A minibinder against the cobalamin biosynthesis protein CbiX

An arginine on a loop of the target is the most distinctive residue of this site: in the starting complex, acidic, aromatic and basic side chains of the binder all gather around it. The target is the cobalamin (vitamin B12) biosynthesis protein CbiX from Gammaproteobacteria, and the binder is an 81-residue helical miniprotein. All structures and binding outcomes here are predictions, with no measurements behind them.

Target sequence: MRDILLIDNGSKRADATLSLRRIASGLAERLGETVHPVSLLHSDGIPASELHGQPADTFESFLRRRLNEDARRFLILPLFFGASRAISDYVPERIAALRGDFGPFEVRVARALCPLPEGEPDLVEILLEQIRGTACEQGIAPSRILLVDHGSPIPAVTEVRQWLARQLARRLAEDSGPGIELGEAVMERRSGAEYDFNGELLEDRLRTLAADDASTPVILSMLFLSPGRHAGPGGDITEICASVERDHPGFRIHPSALVGAHPRLLDILAARVSEMRTEPATTADLAEMTLKE

Starting binder: MRYRRYFDDDDDEFEKLFEELLNDYPSFRKIKKEYDKLVEKSEDKLGALLDLFDYVLDNSDGENTFDIFFFFLDKYKKAKQ

The two are predicted to dock like this:
């Protein structure tokens, strides 16, 4: 019997942990297996009263408890769009430390949500459905769209957004004709030309669009899994949108729902589990998780 | 603090690099004034800096927390060579 861990970064915001729990519960029902929602960091700082009386587990505390209970087979299921040093560096470091304390145990790591170069068509479908849902709710054509993520110092992270942007542009053009304007933007980036792969900051991009044509609304395709500082009610993206709209009367900006809220996410996660169902962990799997020291 | 194991206790280099991080990211610039106040008043300078670092990481949405952490740690290790 294996323990399946649905892993996110973690947050001191209860909404992120509640979202992780909802996804884990939906996946467990789909699979007929227990799925443990486990954050890598931060969530153990959330008062249990904000979590329906159930404290959150973090990665190390969860694994120590399970290892003390003689569990020795774990599948890590990353709730991540793509490459992350959480998975390539942090998880292997903690596993090595735990093996020092508890002796050998098996860890396998499933692929992220959008493994390149193959991509993930269901993630494209999620974003399309959320763009179309936002357009329908607002009574507008989905003619100007920005695909937005956090930004990263790591090009491989941005390559996922770029792949998705190409698929979205193609699909929107097929359905709505060649008049679709799809761009990309980020919430954060470091200065310097080596970080230009991220593209423009969201606020700068929106102000440019408003100055060019304030009469056509913009839909933000939100490449974010869970509510946090930037995404969701009261977040930075909402504040930026309000600020730009105040400065440009008539210009409207409409953020989509987040990816974590979409039921197709369970299809993607179930596929990642299915890829690992019958194969034993290999030495190559463990070696690929062990990175620089 | 769970990050403390990565850094030396008497660490001017952590502070220098963390100040660069705060200046480089637009969303972090607004906490710079609070950063200066907390460090100036603290008897445990590294502890105060690590509390601010934890705040920064907690406010890095989604999967980017560790990318930012390890990007910073890589720069720190290079500076300590």
């Amino acid at each position: 019997m294996r323990d399946i861990l649905l892993i996110d970064n973690g947050s001191k915001r209860a909404d992120a942990t509640l979202s992780l729990r909802r996804i884990a519960s939906g996946l467990a029902e789909r699979l007929g297996e227990t799925v443990h929602p486990v954050s890598l960091l931060h969530s153990d700082g959330i008062p249990a009263s904000e979590l329906h009386g159930q404290p959150a587990d973090t990665f190390e505390s969860f694994l120590r408890r399970r290892l003390n209970e003689d569990a020795r087979r774990f599948l890590i299921l990353p709730l991540f769009f793509g490459a992350s040093r959480a998975i390539s560096d942090y998880v292997p470091e903690r596993i090595a430390a735990l093996r020092g304390d508890f002796g050998p145990f098996e860890v396998r790591v499933a692929r992220a949500l959008c493994p390149l170069p193959e991509g993930e068509p269901d993630l494209v479908e999620i974003l399309l459905e959320q763009i179309r849902g936002t357009a329908c709710e607002q009574g507008i054509a989905p003619s100007r769209i920005l695909l937005v993520d956090h930004g990263s110092p790591i090009p491989a992270v941005t390559e996922v957004r770029q792949w998705l942007a190409r698929q979205l542009a193609r699909r929107l053009a097929e359905d709505s004709g060649p008049g679709i304007e799809l761009g990309e933007a980020v919430m954060e980036r470091r200065s310097g030309a080596e970080y230009d792969f991220n593209g423009e900051l969201l606020e700068d991009r929106l102000r440019t669009l408003a100055a060019d044509d304030a009469s056509t609304p913009v839909i933000l395709s939100m490449l974010f899994l869970s509510p946090g500082r930037h995404a969701g009610p009261g977040g930075d993206i909402t504040e930026i949108c309000a600020s730009v709209e105040r400065d440009h009367p008539g210009f409207r900006i409409h953020p989509s729902a987040l990816v974590g809220a979409h039921p197709r996410l369970l299809d993607i996660l179930a596929a990642r589990v299915s890829e690992m169902r019958t194969e034993p962990a290999t030495t190559a799997d463990l070696a690929e998780m062990t990175l620089k020291e | 603090m769970r990050y403390r194991r990565y850094f030396d206790d008497d660490d001017d280099e952590f502070e220098k690099l963390f100040e660069e991080l705060l200046n480089d990211y637009p969303s972090f610039r607004k906490i710079k004034k609070e950063y200066d106040k907390l460090v100036e008043k603290s008897e445990d300078k590294l502890g105060a800096l690590l509390d601010l670092f934890d705040y920064v990481l907690d406010n890095s949405d989604g999967e980017n927390t560790f990318d930012i952490f390890f990007f910073f740690l890589d720069k720190y290790k290079k500076a300590k060579q």

That arginine is target R190, paired with binder D24. Elsewhere, binder F66 and F70 on helix 4 lie against target Y90, while the preceding binder loop runs past target N9, K12 and R229.

1. Y6R is expected to hurt binding relative to the starting design. The tyrosine, in the binder's N-terminal loop, rests against target E93 and hydrogen-bonds to it. Arginine could in principle pair with that glutamate, but the mutant cannot be placed reliably. Losing the ring, or adding positive charge near target R94, may be responsible.

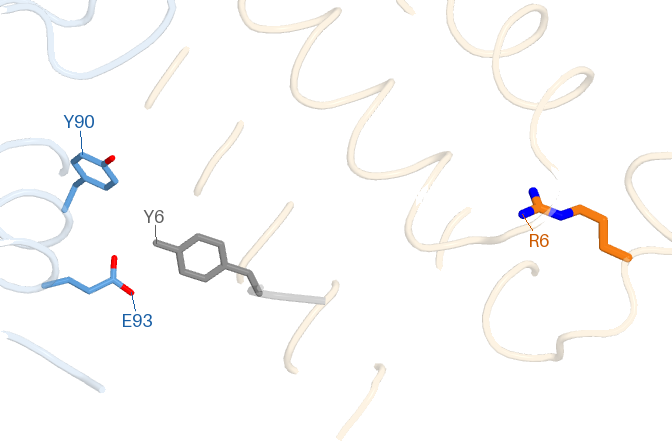
Y6R overlaid on the earlier pose near target Y90 and E93, with the old side chain gray, the new one orange and target residues blue. The close-ups each come from a single predicted structure, whose polar contacts are dashed; the text follows the consensus of the predictions, so the two can differ.

2. N59D leaves predicted affinity about the same and is not kept. This loop asparagine hydrogen-bonds to target R13 and leans on R229, whereas the aspartate only grazes target H150. The original contacts therefore seem dispensable.

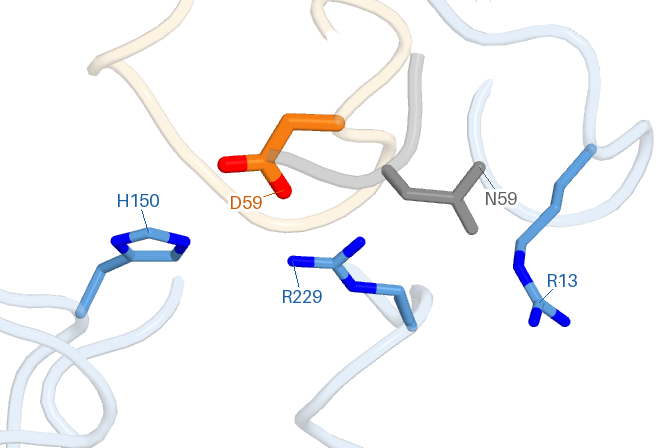
N59D with target R13, H150 and R229.

3. Y25Q/D74W brings a large predicted loss. Binder Y25, in a loop, lies along target E188, R189 and R190, and D74 on helix 4 forms a salt bridge with target R85. The mutant, which has no dependable pose, gives up both a broad aromatic surface and a charge pair. Either could account for the damage.

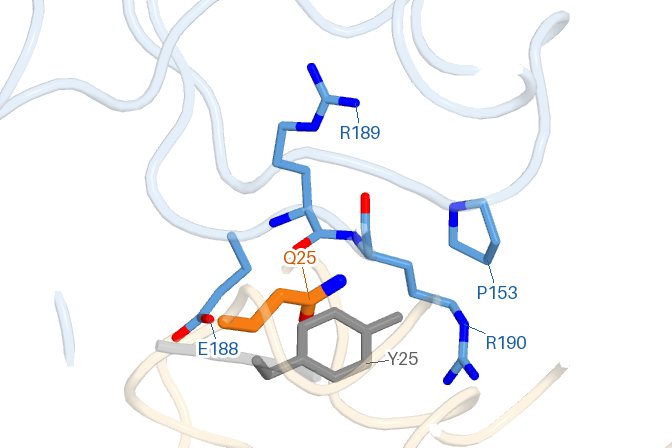
Y25Q overlaid on the earlier pose, with target P153, E188, R189 and R190.

4. R5I/N64Y is predicted to destabilize the complex. Binder loop residue R5 sits near the like-charged target R94, while N64 on helix 4 hydrogen-bonds to target H150 and the G151 backbone. Tyrosine may be too bulky there, but the mutant's placement is uncertain and the mutations cannot be judged separately.

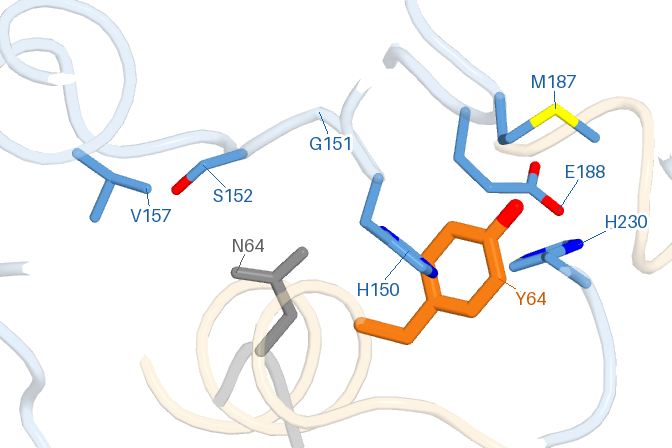
N64Y overlaid on the earlier pose, with target residues including H150, G151 and H230.

5. D54E/N64G is neutral in the calculation, so the starting design stands. On helix 3, position 54 loses its salt bridge to target K12 and its hydrogen bond to H42, and G64 merely brushes target N9 and H150. Binder D58 takes over the pairing with K12, which may compensate.

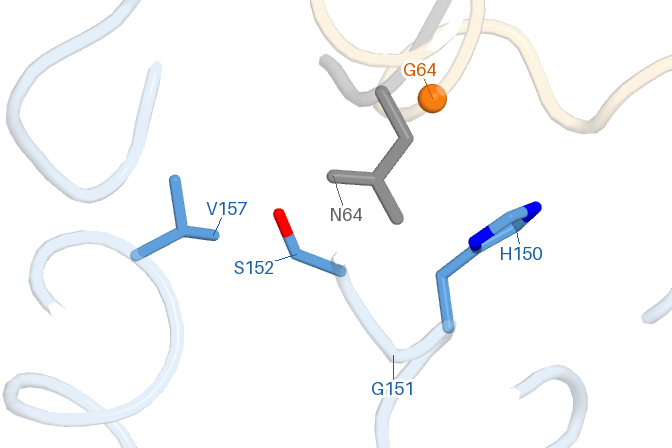
N64G with target H150, G151, S152 and V157.

6. Y3F/N59D gives a predicted gain and becomes the best design so far. In the N-terminal loop, phenylalanine lies against target L41 as tyrosine did, while D59 stays against target R229 without the hydrogen bond to R13. Since N59D alone is neutral, the gain points to Y3F, by itself or in combination. A ring without a hydroxyl may better suit the leucine.

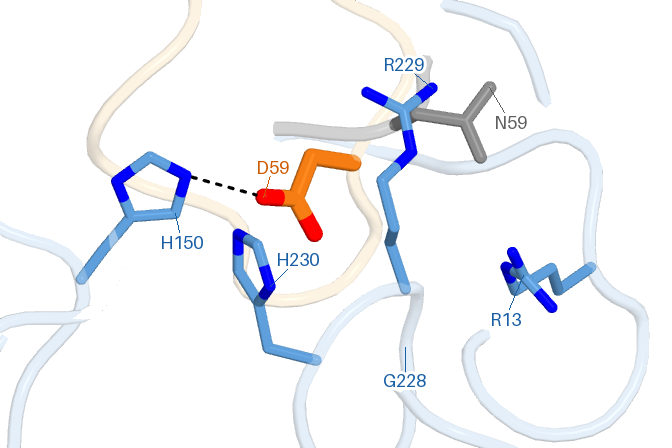
N59D with target R13, H150, G228, R229 and H230.

7. Predicted affinity is lower for K30F/I68F. On helix 2, position 30 trades a salt bridge with target D236 for packing against R229. On helix 4, position 68 goes from skimming target P153 to pressing against it and H150. The lost charge pair or crowding by the new rings may outweigh the added contact.

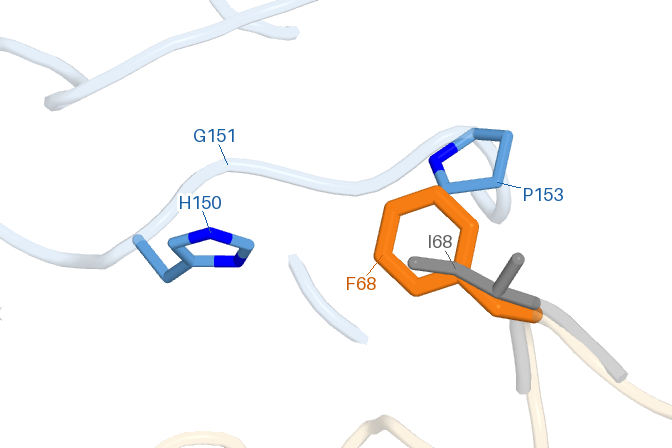
I68F with target H150, G151 and P153.

8. F71D is predicted to stabilize the complex and is carried forward. The helix 4 phenylalanine touches target P153, I154, R190 and Y195. Aspartate remains against P153 and Y195 and hydrogen-bonds to the latter, while binder K75 gains a salt bridge with target E194. This partly polar patch appears to prefer a hydrogen-bond acceptor to a large hydrophobic ring.

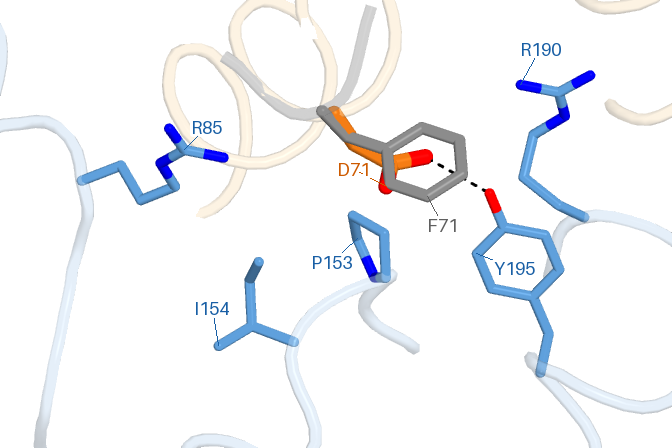
F71D with target R85, P153, I154, R190 and Y195.

9. E20K/D58E makes little predicted difference and is set aside. Position 20 on helix 1 hardly reaches target R190 with either charge. In the loop, E58 replaces a hydrogen bond to the backbone of target K12 with a salt bridge to its side chain, plausibly an even exchange.

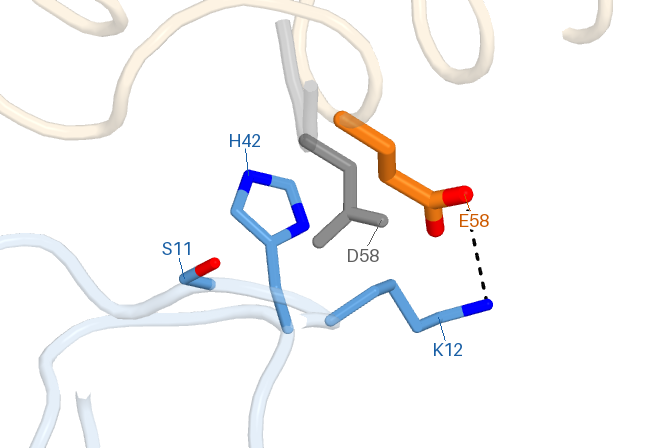
D58E with target S11, K12 and H42.

10. K30R/K75R is expected neither to help nor to hurt, and is dropped. In this comparison, position 30 has no lasting target contact with either side chain. On helix 4, R75 preserves lysine's salt bridge to target E194 and hydrogen bond to Y195, though it approaches the like-charged R190. Either basic residue seems to serve.

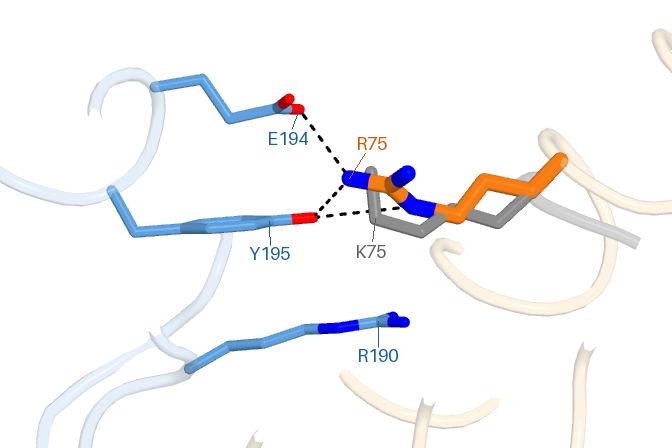
K75R with target R190, E194 and Y195.

11. With D58E/N64H, computed affinity stays level and the best design so far is unchanged. E58 again forms a salt bridge with target K12. H64 gives up asparagine's hydrogen bonds to target H150 and G151, but rests on H150 and bonds to H230, suggesting that one polar arrangement can replace another.

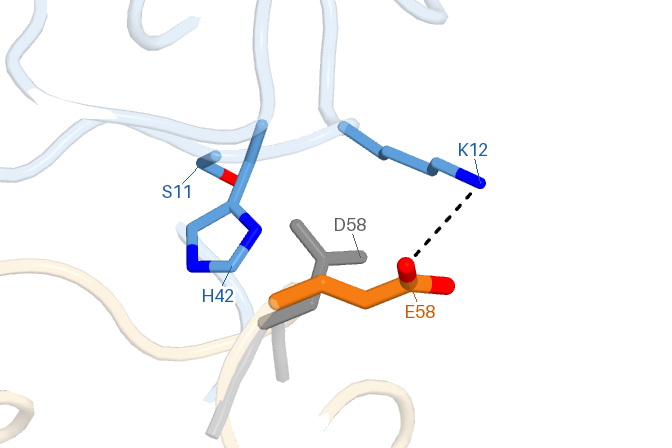
D58E beside target S11, K12 and H42.

12. R5D/T65S is favored by the calculation, and both mutations are kept. Binder R5 here pairs with target E93 but lies close to R94, whereas D5 makes no persistent contact. On helix 4, serine touches target N9 more lightly than threonine. Binder M1 now settles against target R94, its backbone hydrogen-bonding to target E60 and Y90. Removing the positive charge may let the terminus dock, although neither mutation is tested alone.

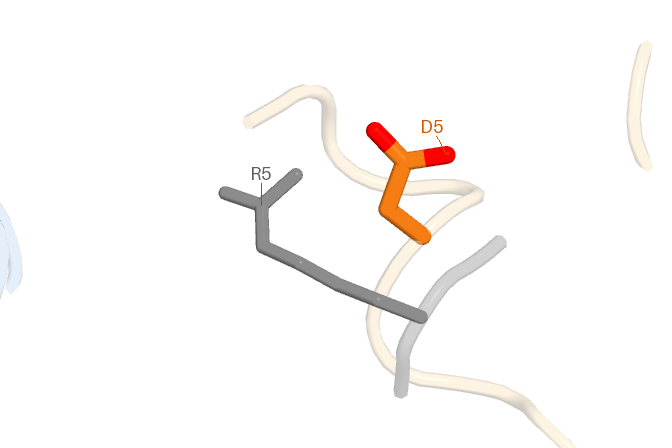
R5D, with the old binder overlaid on the new pose.

13. F66I lowers predicted affinity. On helix 4, isoleucine reaches the same target residues as phenylalanine (N9, L40, L41, A86 and Y90) and adds a backbone hydrogen bond to N9. The smaller, branched side chain probably fills this largely hydrophobic pocket less well. Binder M1 also loses its hydrogen bonds.

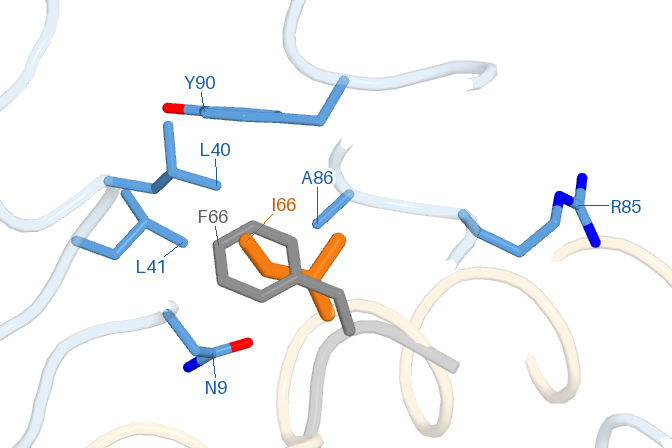
F66I with target N9, L40, L41, R85, A86 and Y90.

14. The calculation disfavors L21F/D59N. On helix 1, either residue at position 21 lies against target R190. Binder D59 by now hydrogen-bonds to target H230, whereas asparagine only grazes R229, and binder K30 loses a salt bridge with target D236. The aspartate may matter more in this setting than it did initially, but the larger F21 could also be responsible.

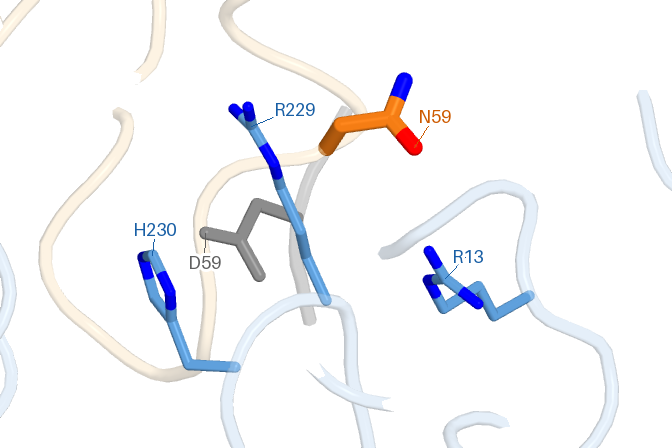
D59N with target R13, R229 and H230.

15. L57Q results in a predicted loss. Both side chains at this helix 3 position scarcely meet target H42, so direct contacts do not explain it. Glutamine may disturb the binder's own hydrophobic packing, and binder M1 does lose its hold on target E60, Y90 and R94.

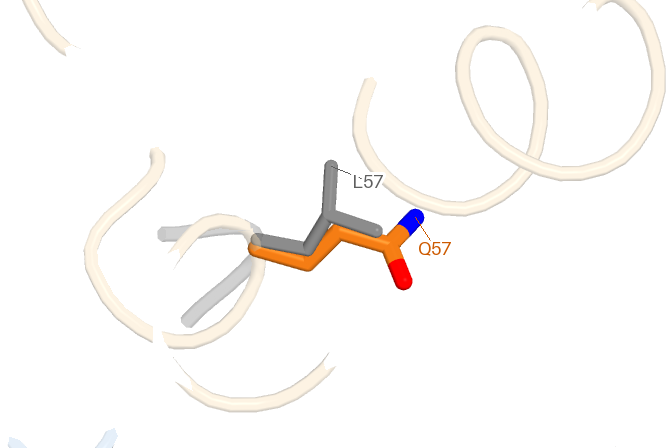
L57Q, with no target residue near enough to be drawn.

The best design overall is mutant 12, which carries Y3F/R5D/N59D/T65S/F71D. Its predicted affinity is far higher than that of the starting design, and its interface is modelled with confidence.

Final binder: MRFRDYFDDDDDEFEKLFEELLNDYPSFRKIKKEYDKLVEKSEDKLGALLDLFDYVLDDSDGENSFDIFFDFLDKYKKAKQ

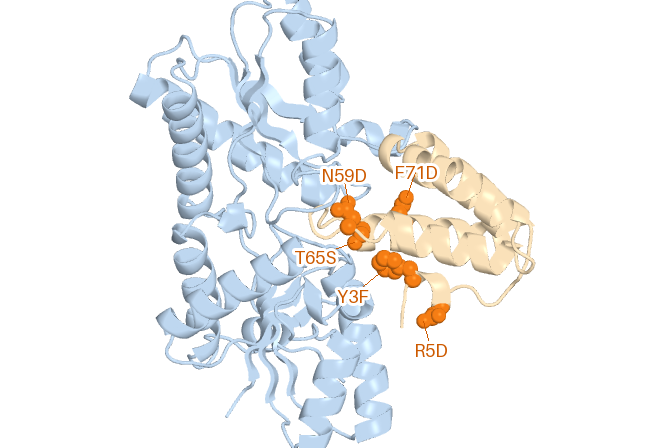
The final complex, with the target pale blue, the binder pale orange and side chains that differ from the start as orange spheres.

The predictions favor a binder centered on helix 4, with phenylalanine at 66 in the pocket around target L40, L41 and Y90, aspartate at 71 facing target Y195, and a basic residue at 75 for target E194. The best design also retains F70 and D74 against target R85, and D24 and Y25 against target R190, though none of these is tested singly. An acidic binder loop spanning 58 to 63 suits the surface around target K12, R229 and H230, with either acid tolerated at 58. Near the N-terminus, phenylalanine at 3 and aspartate at 5 are favored, each alongside a second mutation.

The calculations argue against arginine at binder position 6, isoleucine at 66 and glutamine at 57. Large aromatic residues at 21, 30, 64, 68 and 74 also accompany predicted losses, although each appears only in a double mutant.